Sequence changes in a helical minibinder against a bacterial death-on-curing family toxin

The target was a death-on-curing family toxin from a bacterial type II toxin-antitoxin system, and the binder was a minibinder of 92 residues.

Target sequence: MRPQTGYYGDIVEEAAALMESLVNNHPFIDGNKRTAFFTIDAFLRANGYYIECDNDAAYAFFVGLFETGAFNFGNLEKWIREKIKPL

Starting binder sequence: QNLFEIWDRIVEYFLRVLIAIRRGEKTGSEPGYEELERFRSILDRLIRRLKKRLKEKEEEEEEEEEEEKFLNFLIRFYKVVDRMIERLRRRQ

Backbone model:
Amino acid sequence: MRPQTGYYGDIVEEAAALMESLVNNHPFIDGNKRTAFFTIDAFLRANGYYIECDNDAAYAFFVGLFETGAFNFGNLEKWIREKIKPL
Amino acid sequence: QNLFEIWDRIVEYFLRVLIAIRRGEKTGSEPGYEELERFRSILDRLIRRLKKRLKEKEEEEEEEEEEEKFLNFLIRFYKVVDRMIERLRRRQ
Repeated sequence: MRPQTGYYGDIVEEAAALMESLVNNHPFIDGNKRTAFFTIDAFLRANGYYIECDNDAAYAFFVGLFETGAFNFGNLEKWIREKIKPL
Repeated sequence: QNLFEIWDRIVEYFLRVLIAIRRGEKTGSEPGYEELERFRSILDRLIRRLKKRLKEKEEEEEEEEEEEKFLNFLIRFYKVVDRMIERLRRRQ
């Protein structure tokens, strides 16, 4: 079987898990969601991808997930997978 | 050192590594590989120290919820960095 290199699935899952960990396991309050978003954006770009979404809209989406108790791996993976594009 | 400050330093260090990798790709250099290995080594040492401290606290029945969250965070970062190193090797 061929190895899976550079596929969205691996990178998207890693980005979602990283985002969840940065927000949910980080006790630091102010700006942690913004820092987590910047980290995910930098992570994806370092791996050859980007999120095709307005940055303010993306941030508002993540904040909305957090405020409704839906900030979890599944919802993050779904959203990132829908928006991700190769550079 | 307070765990929250260490947490912030680790995230900021990771961001600088990611930026260095991106900058190297634009200039054709490969500085990010060594930076990732250095970061992974730092994470490995922190993980080992924290595991030892948590084991000692468990024997004393002290509360360590924040330290356990921090350990999970470090392990997550280690896995991400390790996978990035593996991807870069596969490009060779």

Both the structures and the outcomes described here were computed, not measured: the effect of each sequence change was inferred from the score that a structure prediction model gave to the interface.

The starting design served as the first reference. Its predicted placement on the target was too uncertain for contacts to be assigned to any of its residues. The first candidate carried two mutations in helix 3 of the binder, phenylalanine 77 to valine and arginine 87 to tyrosine. The first exchanged an aromatic side chain for a smaller aliphatic one, and the second exchanged a positive charge for a neutral aromatic ring. The candidate was less likely to bind than the reference, by the model, and the starting design was kept. The new placement was equally unclear. The loss of hydrophobic bulk at 77 or of charge at 87 may have contributed, but the pair did not separate them.

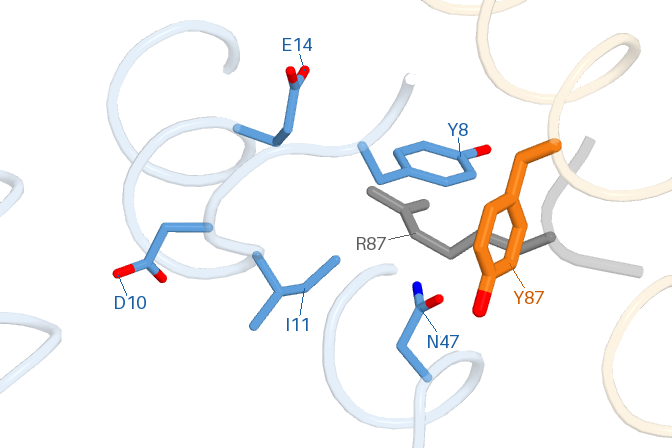
Close-up of the binder mutation arginine 87 to tyrosine, with the old side chain in gray, the new one in orange and the target's Tyr8, Asp10, Ile11, Glu14 and Asn47 in blue. Each close-up shows one of several predicted models, with close polar atoms joined by dashes; a bond that most other predictions lack is treated as absent in the text.

The second candidate, again built on the starting design, combined phenylalanine 73 to leucine with arginine 83 to isoleucine. Both positions lie in helix 3, and neither original residue had a contact that could be read with confidence. Predicted binding was weaker, so the reference did not change. The mutant interface could not be read either. One possible reason is that isoleucine 83, unlike arginine, has no side-chain group able to form a hydrogen bond, although the effect of leucine 73 was not tested separately.

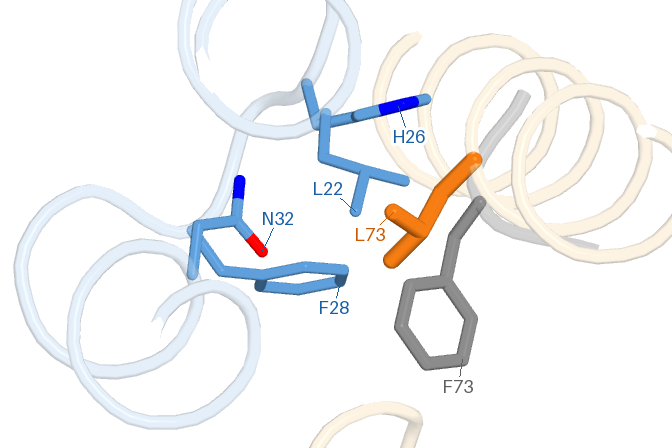
Close-up of the binder mutation phenylalanine 73 to leucine, with the old binder laid onto the new pose and the target's Leu22, His26, Phe28 and Asn32 drawn.

A single mutation followed in helix 3 of the same starting design: lysine 69 to glutamine. It removed a positive charge but kept a long, polar side chain. The score hardly distinguished this candidate from the reference, and the mutation was not carried forward. No reliable contact was available for either residue. The similar result suggests that the charge of lysine 69 mattered little in this background, perhaps because glutamine is also long and polar.

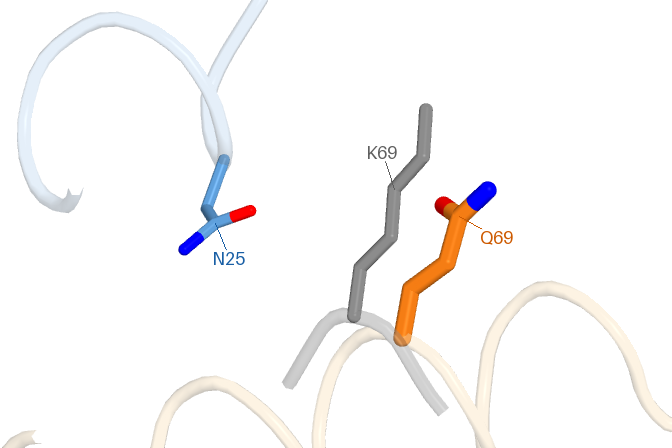
Close-up of the binder mutation lysine 69 to glutamine, with the target's Asn25 drawn.

The next candidate changed two residues near the end of helix 3, methionine 84 to histidine and arginine 90 to threonine. The starting design was still the reference, and the surroundings of both side chains remained unresolved. By the score, the candidate was inferior, and the starting design was retained. Histidine is more polar than methionine, which may have suited position 84 less well, but the loss of charge at position 90 could equally have played a part.

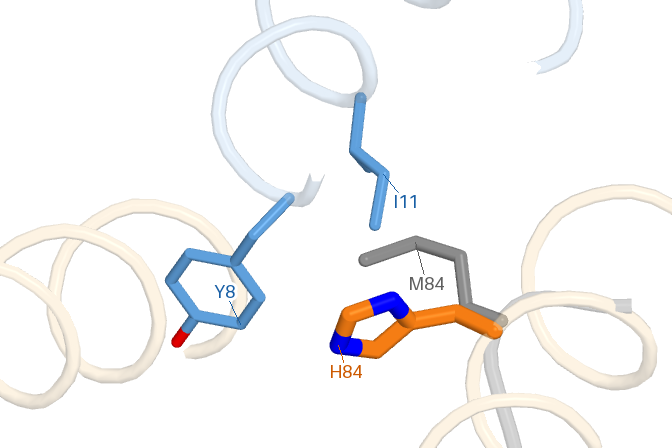
Close-up of the binder mutation methionine 84 to histidine, with the old binder laid onto the new pose and the target's Tyr8 and Ile11 drawn.

In helix 1, leucine 18 was then mutated to glycine, with no other change to the starting design. The leucine had no dependable contact in the uncertain model. The mutation was predicted to destabilize the complex, and it was discarded. Because it was made alone, the loss can be assigned to position 18. Glycine provides no hydrophobic side chain and also tends to weaken helices; either property could account for the result.

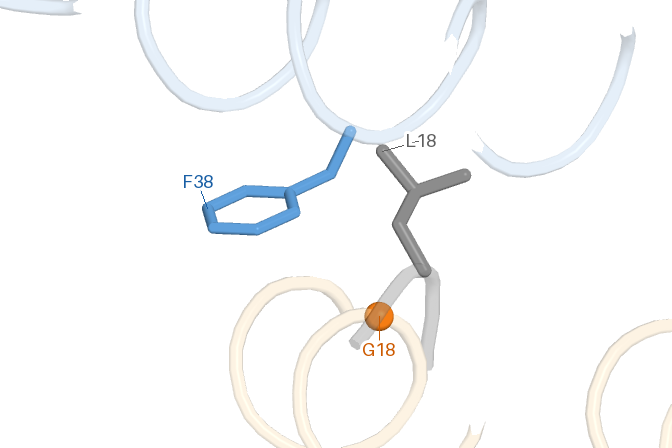
Close-up of the binder mutation leucine 18 to glycine, with the old binder laid onto the new pose and the target's Phe38 drawn.

Two further positions in helix 1 were changed together: tryptophan 7 to serine and arginine 22 to isoleucine. One mutation replaced a large aromatic side chain with a small polar one, and the other replaced a charged side chain with a hydrophobic one. No contacts could be stated for the original residues. Relative to the starting design, predicted binding was weaker, and neither mutation was kept. With the interface still unresolved, the contacts gave no explanation, and the loss could not be assigned to either residue.

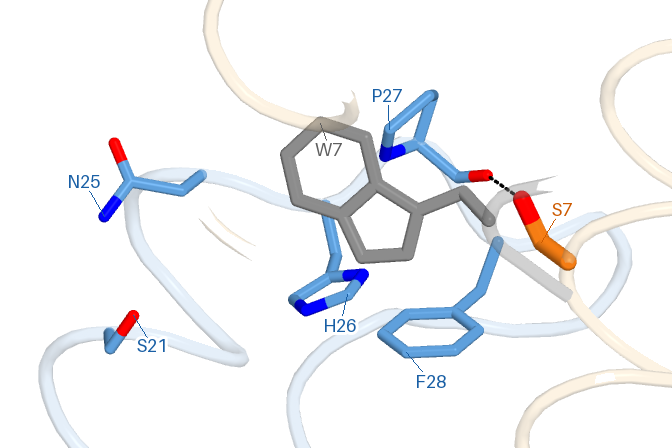
Close-up of the binder mutation tryptophan 7 to serine, with the target's Ser21, Asn25, His26, Pro27 and Phe28 drawn.

Phenylalanine 14 to asparagine, in helix 1, was next combined with arginine 91 to lysine, near the end of helix 3. The starting design, whose contacts at both sites were unknown, was again the reference. The model rated this candidate less likely to bind, and the reference stood. Arginine to lysine preserves the positive charge, whereas asparagine replaces an aromatic hydrophobic group with a polar one. The change at position 14 is therefore the more plausible cause, though it was not isolated.

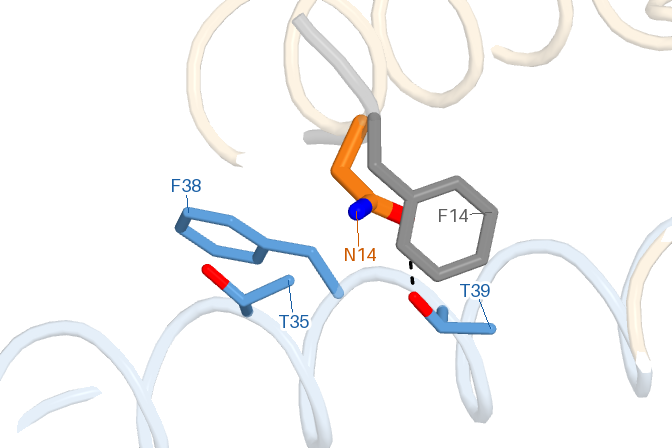
Close-up of the binder mutation phenylalanine 14 to asparagine, with the old binder laid onto the new pose and the target's Thr35, Phe38 and Thr39 drawn.

Another pair joined helix 1 and helix 3: leucine 15 to lysine and methionine 84 to leucine. As before, the starting design offered no trustworthy contacts at these positions. The double mutant was inferior by the score and was not adopted. Since leucine 84 remains hydrophobic, the new positive charge at position 15 may have been the more disruptive of the two, but the comparison did not prove this.

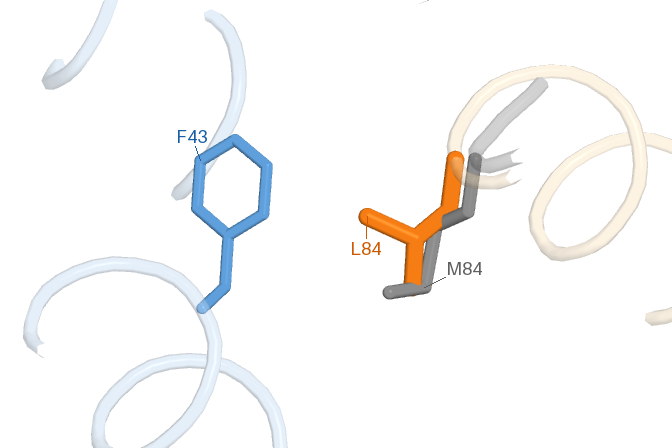
Close-up of the binder mutation methionine 84 to leucine, with the old binder laid onto the new pose and the target's Phe43 drawn.

Arginine 83 in helix 3 was also tested alone on the starting design, as arginine 83 to glutamate. This reversed the charge of a side chain whose partners on the target were not yet clear. The mutation was predicted to destabilize the complex, and arginine 83 was kept. No confident contacts appeared for glutamate. The result suggests that a negative charge was unfavorable at this position.

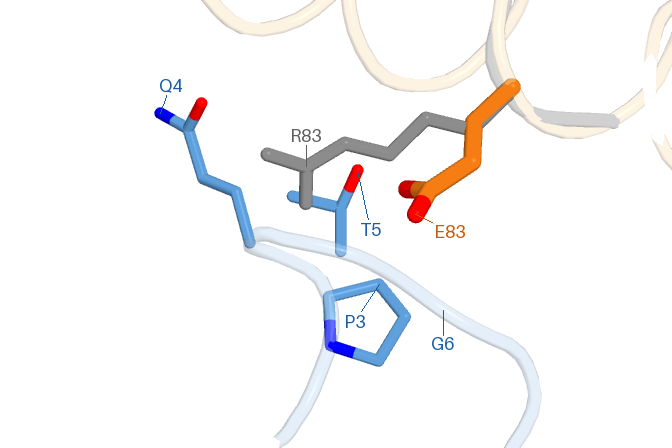
Close-up of the binder mutation arginine 83 to glutamate, with the old binder laid onto the new pose and the target's Pro3, Gln4, Thr5 and Gly6 drawn.

The following candidate brought together tryptophan 7 to serine in helix 1 and phenylalanine 73 to leucine in helix 3. Each had appeared before, but with a different partner. The starting design was still the reference, and the contacts of both aromatic residues were unresolved. This candidate was far more likely to bind, by the model, and it became the new reference. Its interface could now be read. The binder's serine 7 formed a hydrogen bond to the target's His26 and lay against Pro27, while leucine 73 contacted the target's Ser21, Leu22 and His26. Both new side chains are smaller than those they replaced, so reduced bulk may have allowed a better fit. The gain belongs to the pair, as neither mutation was tested alone.

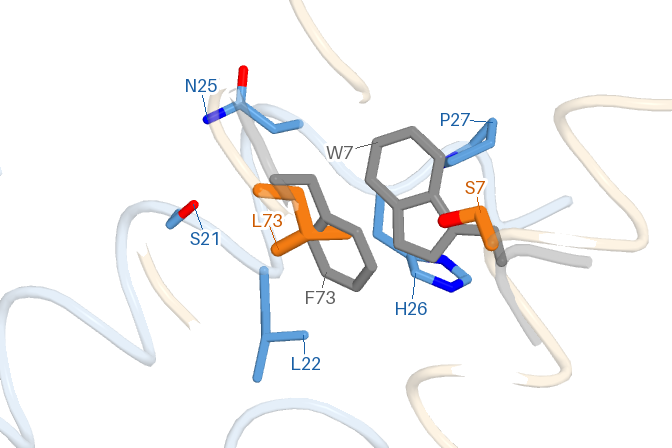
Close-up of the binder mutations tryptophan 7 to serine and phenylalanine 73 to leucine, with the target's Ser21, Leu22, Asn25, His26 and Pro27 drawn.

On this new reference, arginine 22 in helix 1 was mutated to leucine. The arginine had only a slight contact with the target's Arg45. Predicted binding was far weaker, and the mutation was rejected. The model no longer placed the binder with confidence, so no contacts could be given for leucine 22. So large a loss was not explained by the small contact that arginine had made.

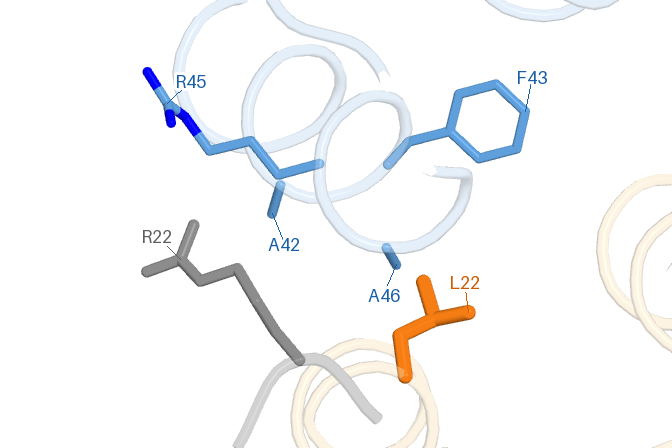
Close-up of the binder mutation arginine 22 to leucine, with the variant laid onto the earlier design's pose and the target's Ala42, Phe43, Arg45 and Ala46 drawn.

The next candidate combined aspartate 8 to tyrosine in helix 1 with arginine 83 to glutamate in helix 3. In the reference, aspartate 8 made marginal contact with the target's His26 and Phe28, and arginine 83 rested against the target's Glu14. The candidate was far inferior by the score, and the reference was left unchanged. The predicted placement became unclear. Glutamate 83 would bring a negative charge toward the negatively charged Glu14, so repulsion is a likely contributor, in keeping with the earlier single mutation. The bulk of tyrosine 8 may also have mattered.

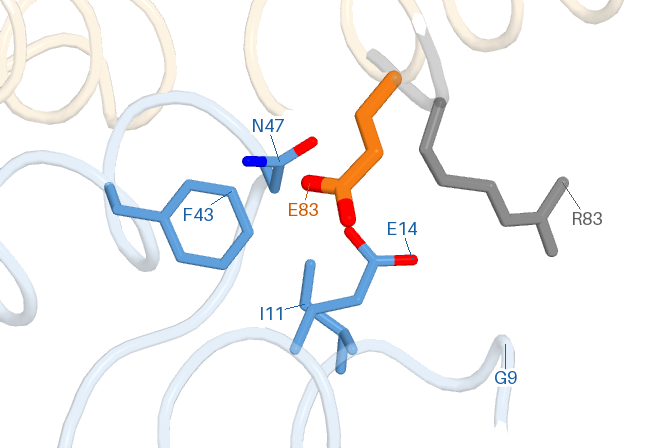
Close-up of the binder mutation arginine 83 to glutamate, with the variant laid onto the earlier design's pose and the target's Gly9, Ile11, Glu14, Phe43 and Asn47 drawn.

Two hydrophobic residues of helix 1 were then changed at once, phenylalanine 14 to tyrosine and leucine 18 to threonine. Phenylalanine 14 had contacted the target's Thr39, and the binder's leucine 18 had covered the target's Ala42, Phe43 and Ala46. The double mutant was predicted to destabilize the complex strongly, and both original residues were retained. No reliable interface remained to compare. Both mutations introduced a hydroxyl group into a largely hydrophobic contact region, which may explain the loss, but their separate shares are unknown.

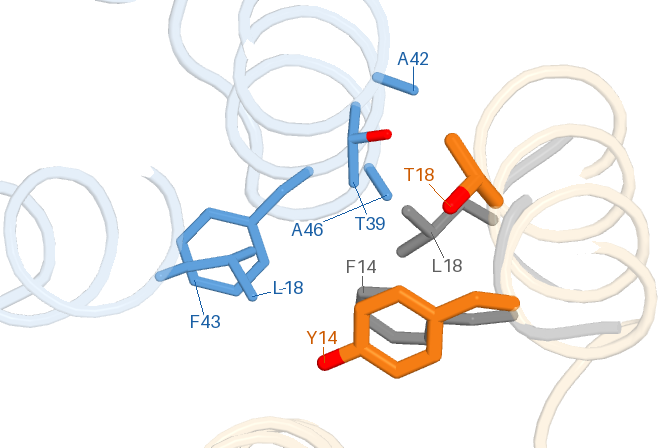
Close-up of the binder mutations leucine 18 to threonine and phenylalanine 14 to tyrosine, with the variant laid onto the earlier design's pose and the target's Leu18, Thr39, Ala42, Phe43 and Ala46 drawn.

In helix 3, arginine 76 was mutated to threonine. The arginine had lain against the target's Ala17, Leu18 and Ser21, with no charged partner among them. The candidate was superior by the score, and threonine 76 entered the reference alongside serine 7 and leucine 73. Threonine touched the same three target residues, and the binder's valine 80 gained contacts with the target's Glu14 and Leu18. A shorter, uncharged side chain probably suited this patch of small and hydrophobic residues better.

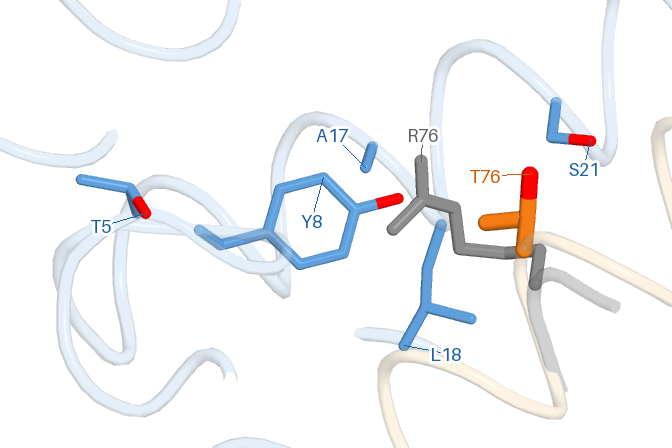
Close-up of the binder mutation arginine 76 to threonine, with the target's Thr5, Tyr8, Ala17, Leu18 and Ser21 drawn.

Arginine 22 to isoleucine and arginine 83 to asparagine were next introduced together. In the current reference, arginine 22 lay against the target's Arg45 and Ala46, while arginine 83 contacted Tyr7 and Glu14 and formed a salt bridge with Glu14. Predicted binding was stronger, and both mutations were carried forward. Isoleucine 22 kept the contacts with Arg45 and Ala46 and added Ala42. Asparagine 83 lost the salt bridge and the contact with Tyr7, but formed a hydrogen bond to Glu14. The added hydrophobic contact at position 22 may have helped, although the contacts do not explain why leucine had failed there in the earlier background. The two mutations were not separated.

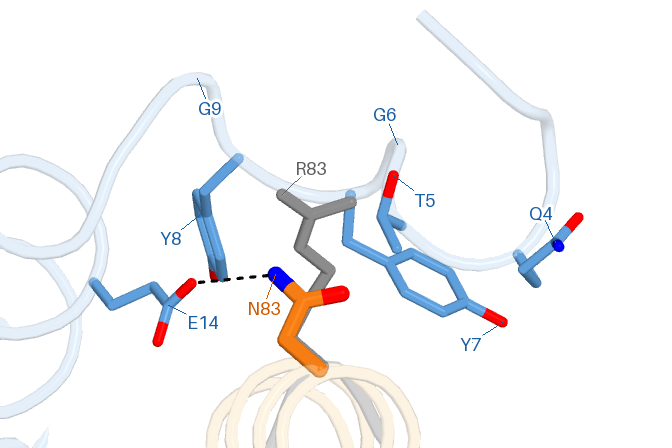
Close-up of the binder mutation arginine 83 to asparagine, with the target's Gln4, Thr5, Gly6, Tyr7, Tyr8, Gly9 and Glu14 drawn.

Leucine 3 to isoleucine and leucine 18 to serine, both in helix 1, were then tested on the updated reference. Leucine 3 made only a minor contact with the target's Pro27, whereas the binder's leucine 18 covered Ala42, Phe43 and Ala46. The candidate was far less likely to bind, by the model, and was not carried forward. Its placement was again uncertain. Serine is small and polar, so the loss of hydrophobic contact at position 18 is the likelier cause; isoleucine 3 remained hydrophobic, but its effect was not isolated.

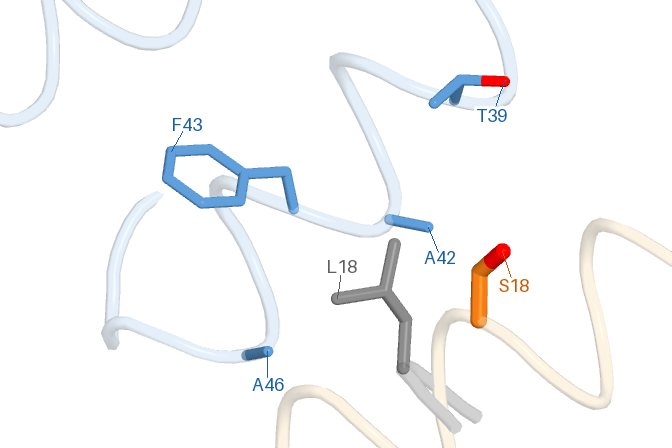
Close-up of the binder mutation leucine 18 to serine, with the target's Thr39, Ala42, Phe43 and Ala46 drawn.

The best design overall was therefore the one carrying serine 7, isoleucine 22, leucine 73, threonine 76 and asparagine 83. It was far superior to the starting design by the score, and its predicted interface was well defined.

Best binder sequence: QNLFEISDRIVEYFLRVLIAIIRGEKTGSEPGYEELERFRSILDRLIRRLKKRLKEKEEEEEEEEEEEKFLNLLITFYKVVDNMIERLRRRQ

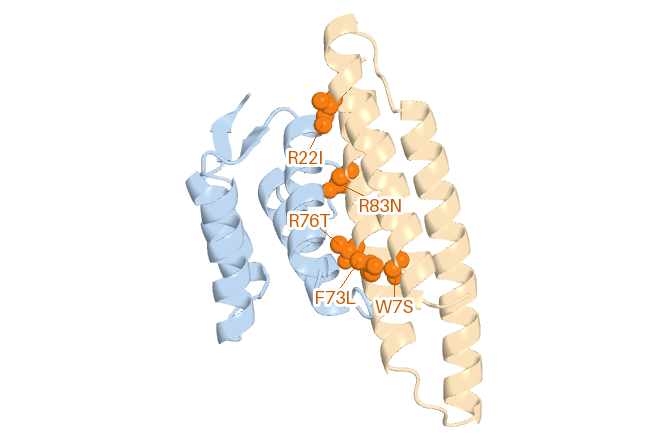
The whole complex of the best design, with the target in pale blue, the binder in pale orange and the side chains that differ from the start shown as orange spheres.

Taken together, the predictions favor a binder that lays two helices across this target. From helix 1, they favor hydrophobic side chains facing the target's Phe38, Thr39, Ala42, Phe43 and Ala46. Leucine 18 is the best supported of these: glycine alone was inferior, and threonine and serine each appeared in strongly inferior pairs. Phenylalanine 14 and leucine 15 also fit this pattern, though their polar or charged replacements were tested only in pairs. At position 22, isoleucine was accepted within a successful pair, whereas leucine alone was strongly inferior, so hydrophobicity is not a sufficient rule there.

Near the target's His26, the predictions favor serine 7 together with leucine 73, as a pair. Along helix 3, they favor a short, uncharged residue such as threonine 76 against Ala17, Leu18 and Ser21. Close to Glu14, they favor asparagine 83, which can form a hydrogen bond, and arginine 87, which forms a salt bridge with Glu14 and a hydrogen bond to Asn47. Glutamate at position 83 is best avoided, since it was inferior both alone and in a pair. Phenylalanine 77 and methionine 84 supply hydrophobic contacts with Leu22 and Phe43, respectively, but evidence for keeping them comes only from paired mutations. Position 69 appears tolerant of a polar substitution, although this was tested only in the starting design, before the interface was well defined.